Side-chain changes in a nanobody directed at SRP19

A loop tryptophan, surrounded by nanobody framework residues in the starting complex, marks the site studied here on the signal recognition particle 19 kDa protein (SRP19) from Thermoprotei. Nearby lie strands and a helix bearing isoleucines and glutamates. All structures and outcomes are computed rather than measured, with each variant assessed from the interface of its predicted complex.

Target sequence: MSRDYKGKKIVIYPQYIDSSIPRSRGRRIPRNIAIPKPRIEEIIEAAEELGLNPKYEESAYPKHWWIKGRIVVDKVGSKLNTLKLIAQKIKDLRK

Starting nanobody: QVQLVESGGGLVQPGGSLRLSCAASGFTFSDYLMTWVRQAPGKGPEWIAVIYGRVVLYRTDSTKGRFTISRDNAKNTLYLQMTSLKPEDTALYYCAKLADDGGLLYIDYRGPGTQVTVSS

Numbering is sequential along each chain and follows no antibody scheme. Initially, the framework covers that tryptophan, target W65, CDR2 spans the helix and the strand around target Y56, and CDR3 reaches target I40 and W65 to G69. Each trial alters the template, the best design so far, and its mutations are carried forward only where stated.

Trial 1 introduces Y58R in CDR2, where the tyrosine rests against target E58. The variant is inferior by the score. No reliable pose emerges, so the contacts cannot say why arginine fares poorly beside an acidic residue.

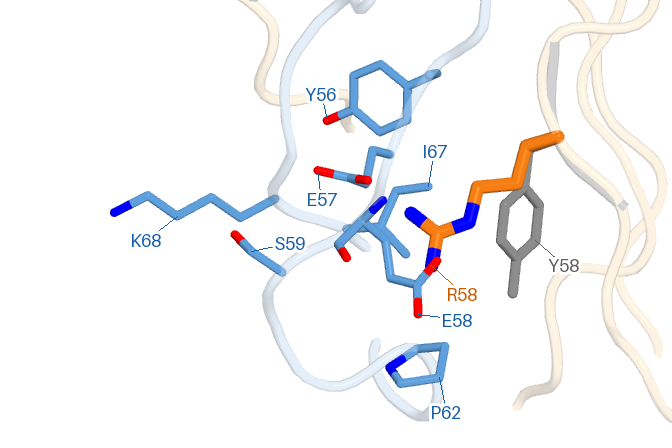
Y58R laid onto the template's pose near target Y56, E58 and I67, with the old side chain gray, the new one orange and target residues blue. In every panel, a dashed line is a polar contact in that particular model; the text counts only contacts that most of the models share.

Trial 2 makes D100I in CDR3. The aspartate touches target I40 and hydrogen-bonds to its backbone, close to target E41. By the model, the variant is far more likely to bind, and it becomes the template. Isoleucine keeps the I40 contact, although hydrogen bonds from binder D31 and Y52 also disappear. Relief of charge repulsion and a better hydrophobic match probably outweigh these losses.

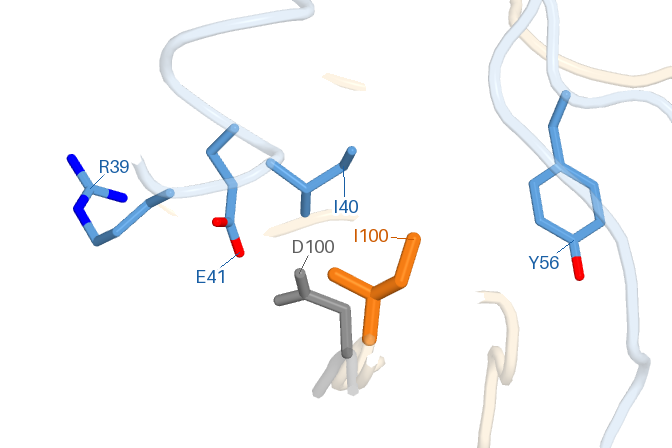
D100I beside target R39, I40 and E41.

Trial 3 pairs L104G with L105I in CDR3. L104 touches target W66, while L105 meets target Y56 and pairs backbones with I67. The combination is predicted to be strongly deleterious and yields no dependable pose. Removing one side chain and moving the branch point of the next may unsettle the loop.

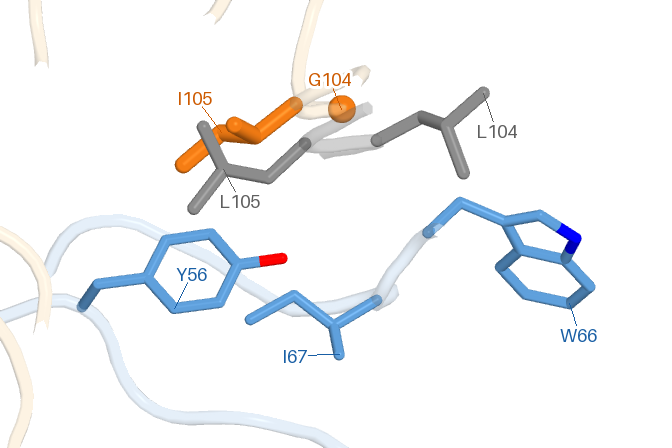
L104G and L105I laid onto the template's pose near target Y56, W66 and I67.

Trial 4 combines V55I and Y58E in CDR2. V55 touches target E48, and Y58 lies against target Y56 and E58, hydrogen-bonding to the latter. The pair is superior by the score and is carried forward. In a shifted pose, I55 reaches target I44, E45 and E48, binder E58 pairs backbones with target Y56, and framework W47 leaves the tryptophan loop for that strand. Either fuller helix coverage or the new strand pairing could explain the gain.

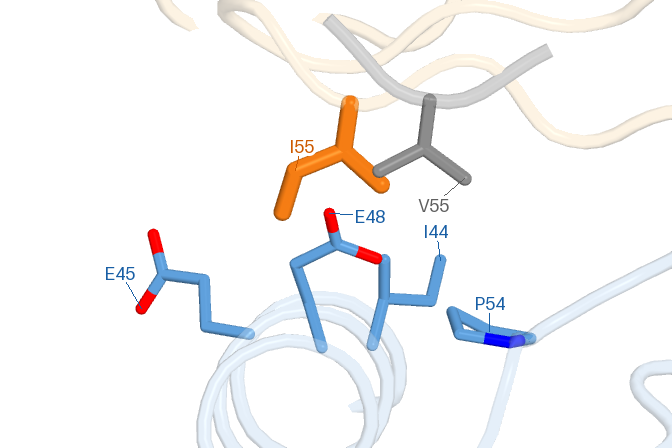
V55I among target I44, E45 and E48.

Trial 5 makes E58Y and L105F in the binder. Their backbones pair with target Y56 and G69 respectively, and L105 also touches target I71. The variant is far inferior by the score. Y58 packs against target Y56 and E58, F105 pairs with target I67, and binder W47 loses its strand bonds. This partial return to the earlier arrangement may be the cost.

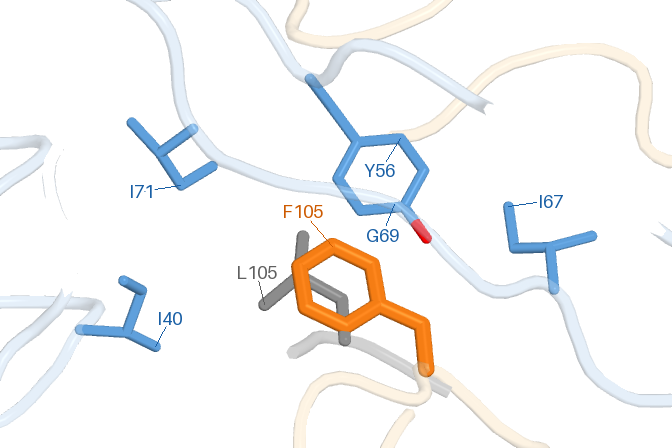
L105F near target Y56, I67, G69 and I71.

Trial 6 tests L57F in CDR2, where leucine sits among target I44, P54 and K55. Binding becomes much less likely, by the model, and the pose is uncertain. The space between helix and strand may be too tight for an aromatic ring.

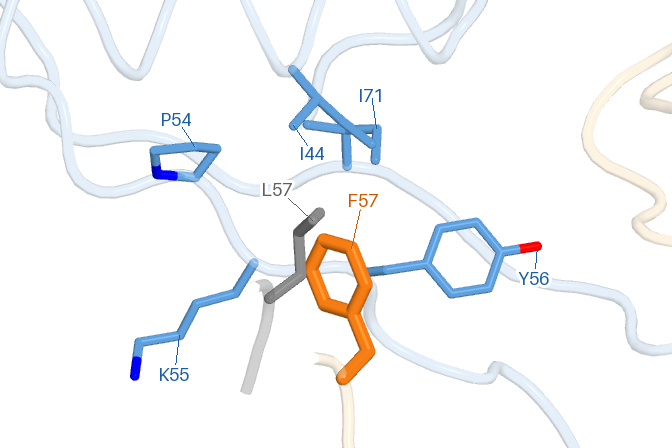
L57F beside target I44, P54 and K55.

Trial 7 joins I100M and L104I in CDR3. I100 contacts target I40, and L104 contacts target Y13, K68 and R70. Together the mutations are predicted to be deleterious. M100 additionally reaches target P14, while I104 loses R70. That loss or methionine's flexibility could be responsible.

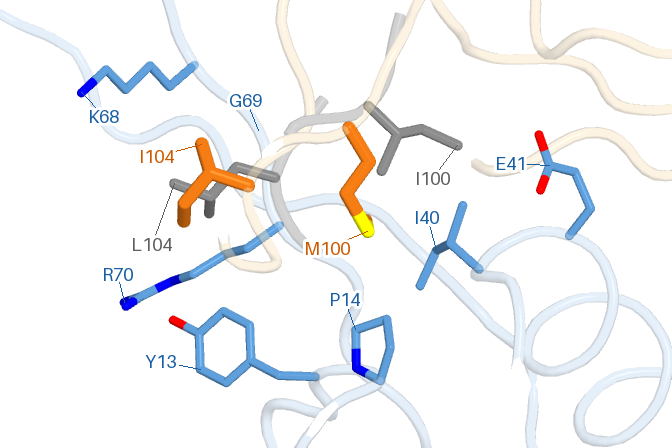
I100M and L104I with target P14, I40, K68 and R70.

Trial 8 applies L57I to the leucine lying against target I44, P54 and K55. The score rates it far inferior, and no pose is well defined. Since the two side chains share size and hydrophobicity, shape appears to matter here.

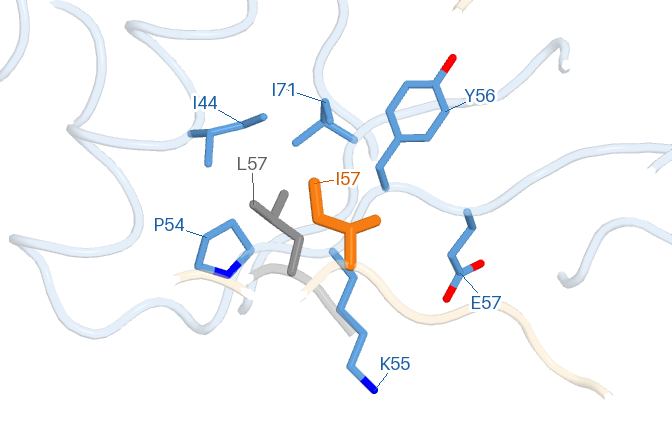
L57I beside target I44, P54 and K55.

Trial 9 couples R59M in CDR2 with G103L in CDR3. R59 leans on target Y56, and G103 grazes target Y13, P14, I40 and G69. The predicted effect is strongly deleterious. The binder cannot be placed reliably, perhaps because leucine crowds the loop or because the arginine is needed.

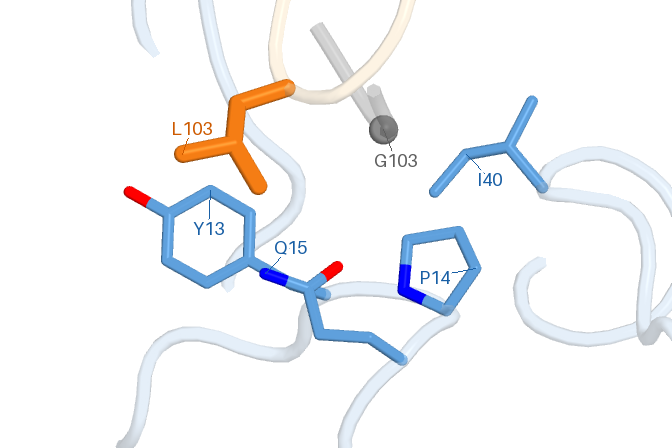
G103L near target Y13, P14 and I40.

Trial 10 changes CDR2 through Y52I, V56S and L57N. Y52 covers target E41 and E45, V56 brushes target P54, and L57 meets target I44, P54 and K55. By the model, this variant is far less likely to bind. It has no settled pose, plausibly because so much nonpolar surface is removed at once.

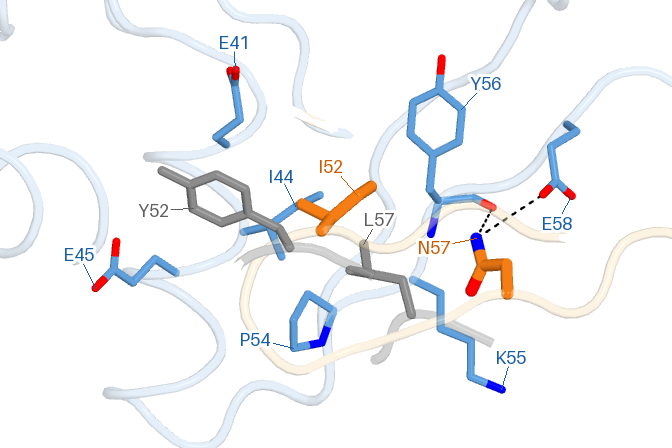
Y52I and L57N with target E41, I44, E45 and K55.

Trial 11 introduces L104R where the CDR3 leucine touches target Y13, K68 and R70. The result is far inferior by the score. The binder adopts a different pose, with R104 only skimming target D4, Y5 and K6. Repulsion from K68 and R70 may compound the loss of leucine's packing.

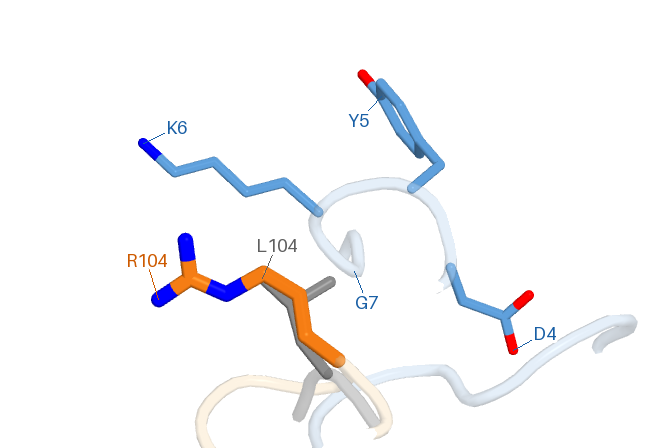
L104R near target D4, Y5 and K6, with the old binder laid onto the new pose.

Trial 12 makes R59S, shortening the CDR2 side chain that rests on target Y56. The mutation is predicted to be highly deleterious. The pose changes and serine finds no lasting partner, suggesting that arginine's reach helps position the binder on the strand.

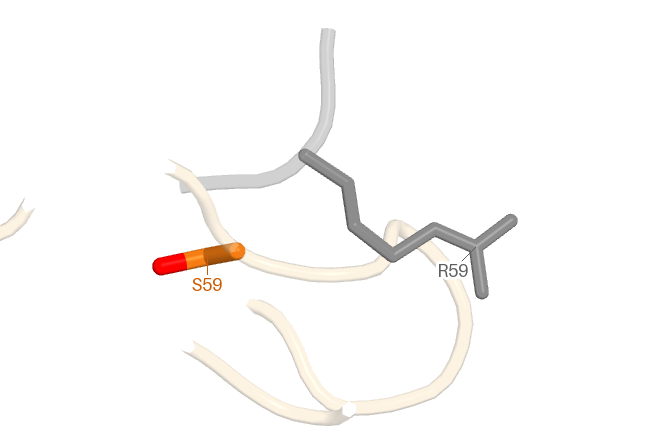
R59S with the old binder laid onto the new pose and no target residue close enough to draw.

Trial 13 places I55K in CDR2, where isoleucine spans target I44, E45 and E48. The model makes binding much less likely. Lysine forms a salt bridge with E48 but gives up I44 and E45, and binder Y52 also loses E45. An exposed ion pair apparently cannot replace packing across the helix.

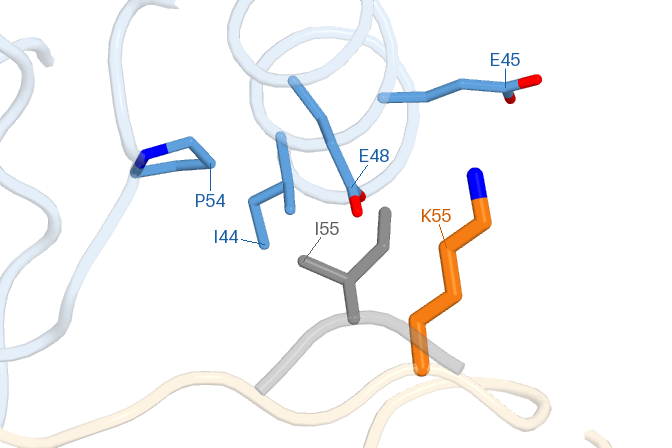
I55K among target I44, E45 and E48.

Trial 14 combines binder mutations E58Y and L104R. The glutamate pairs backbones with target Y56, and the leucine touches target Y13, K68 and R70. This variant is inferior by the score. The pose shifts, with Y58 against target E58, binder W47 back at the tryptophan loop, and R104 against target W66 and the like-charged K68. Lost strand bonds and repulsion may both contribute, although the penalty is smaller than for L104R alone.

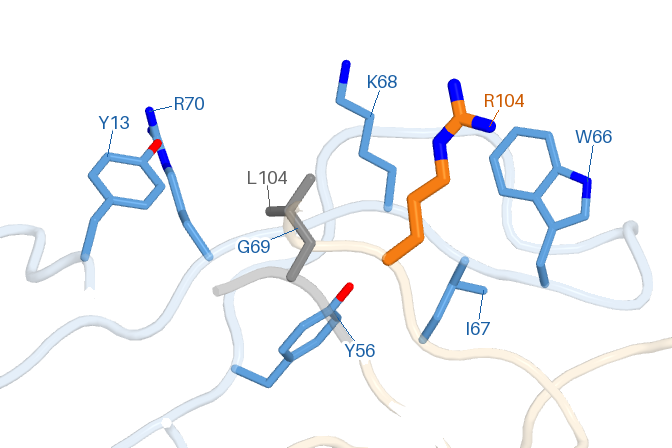
L104R near target W66, K68 and R70.

Trial 15 brings together E58N in CDR2 and A99D and I100T in CDR3. Binder E58 bonds to the backbone of target Y56, A99 has no steady partner, and I100 touches target I40. The set is predicted to be beneficial and becomes the template. N58 and T100 preserve those contacts, and D99 makes no steady one, so the contacts leave the gain unexplained.

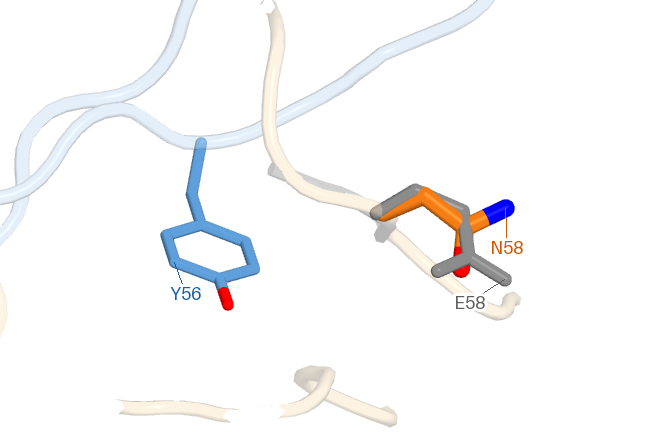
E58N beside target Y56.

Trial 16 makes Y52F and N58Y in CDR2. Y52 lies over target E41 and E45, and N58 pairs backbones with target Y56. The predicted effect is about neutral, and the template stays. F52 keeps both contacts, suggesting that the hydroxyl is dispensable. Y58 packs against Y56 while binder L57 takes over the backbone pairing, perhaps offsetting the strand bonds lost by binder W47.

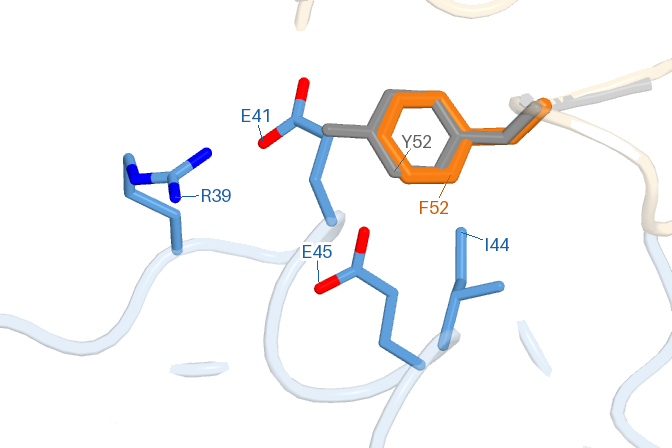
Y52F beside target E41, I44 and E45.

Trial 17 tests T100S, removing a methyl group from the CDR3 residue touching target I40. The variant is far inferior by the score. Serine still meets I40 and adds a hydrogen bond to target E41, but binder W47 loses its strand bonds. The branched side chain may help hold the wider interface in register.

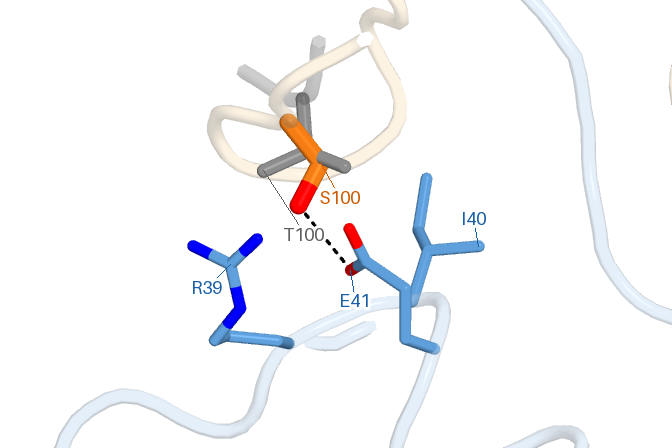
T100S beside target R39, I40 and E41.

Trial 18 alters CDR3 with G102V, G103S and L105Y. Both glycines lightly touch the target around P14, and L105 contacts target I71 and pairs backbones with G69. Binding is far less likely, by the model, and no trustworthy pose results. Added bulk or lost glycine flexibility may prevent the loop from seating.

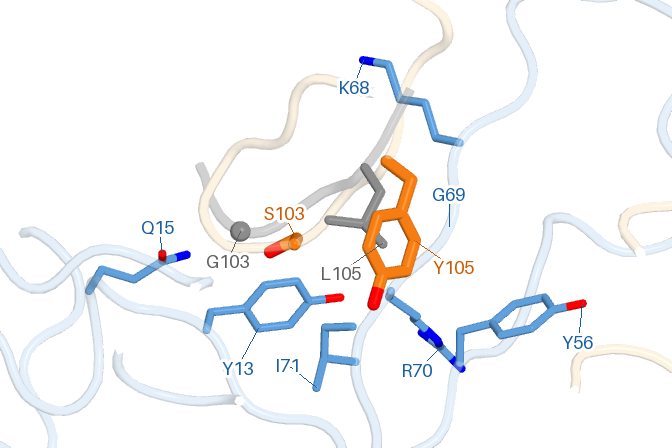
G103S and L105Y laid onto the template's pose near target Y13, G69 and I71.

Trial 19 pairs L57I in CDR2 with L104D in CDR3. L57 touches target I44, P54 and K55, and L104 lies along target K68 and R70. The pair is predicted to be strongly deleterious. In a shifted pose, I57 meets target Y56, D104 forms a salt bridge with K68, and binder W47 loses its strand bonds. L57I is already costly alone, so the aspartate's share is unclear.

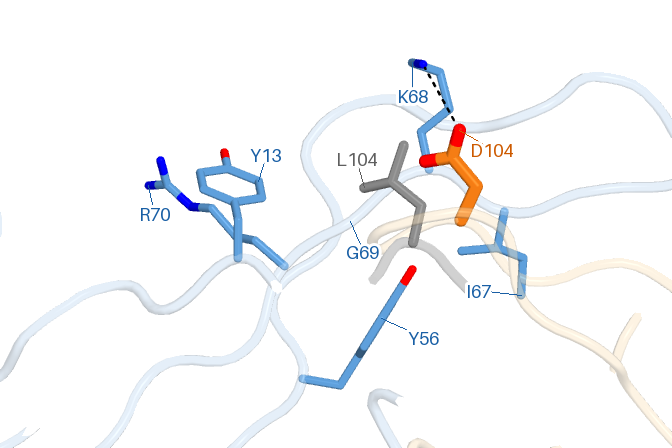
L104D near target K68, G69 and R70.

The best design overall comes from trial 15 and differs from the start by V55I, Y58N, A99D and D100T. By the model, it is far more likely to bind than the starting nanobody, and its interface is predicted with confidence.

Final sequence: QVQLVESGGGLVQPGGSLRLSCAASGFTFSDYLMTWVRQAPGKGPEWIAVIYGRIVLNRTDSTKGRFTISRDNAKNTLYLQMTSLKPEDTALYYCAKLDTDGGLLYIDYRGPGTQVTVSS

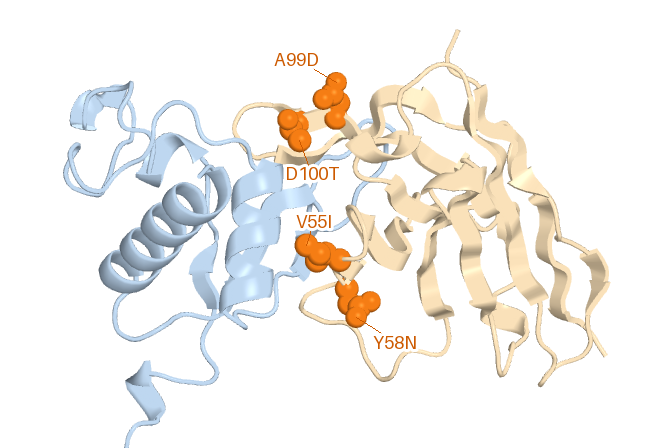
The final complex, with the target pale blue, the binder pale orange and side chains that differ from the start as orange spheres.

The predictions favor a binder that follows the target's strands through backbone hydrogen bonds, from binder W47, I48, N58 and T60 to target Y56, and from binder L105 to target G69. Framework P45 and R110 cover target W65. In CDR2, they favor an aromatic ring at 52 and isoleucine at 55 against the helix, leucine at 57 between helix and strand, and arginine at 59, which packs against target Y56 and forms a salt bridge with target E58. In CDR3, they favor an uncharged, branched residue at 100, such as threonine or isoleucine, and leucines at 104 and 105. Glycines at 102 and 103 also seem worth keeping, although they, like L105, are changed only in combination.

The predictions disfavor an acid or serine at binder position 100, arginine at 58 or 104, and reshaping of L57. They also argue against trading a well-fitted side chain for a salt bridge or hydrogen bond, even where the target surface is charged.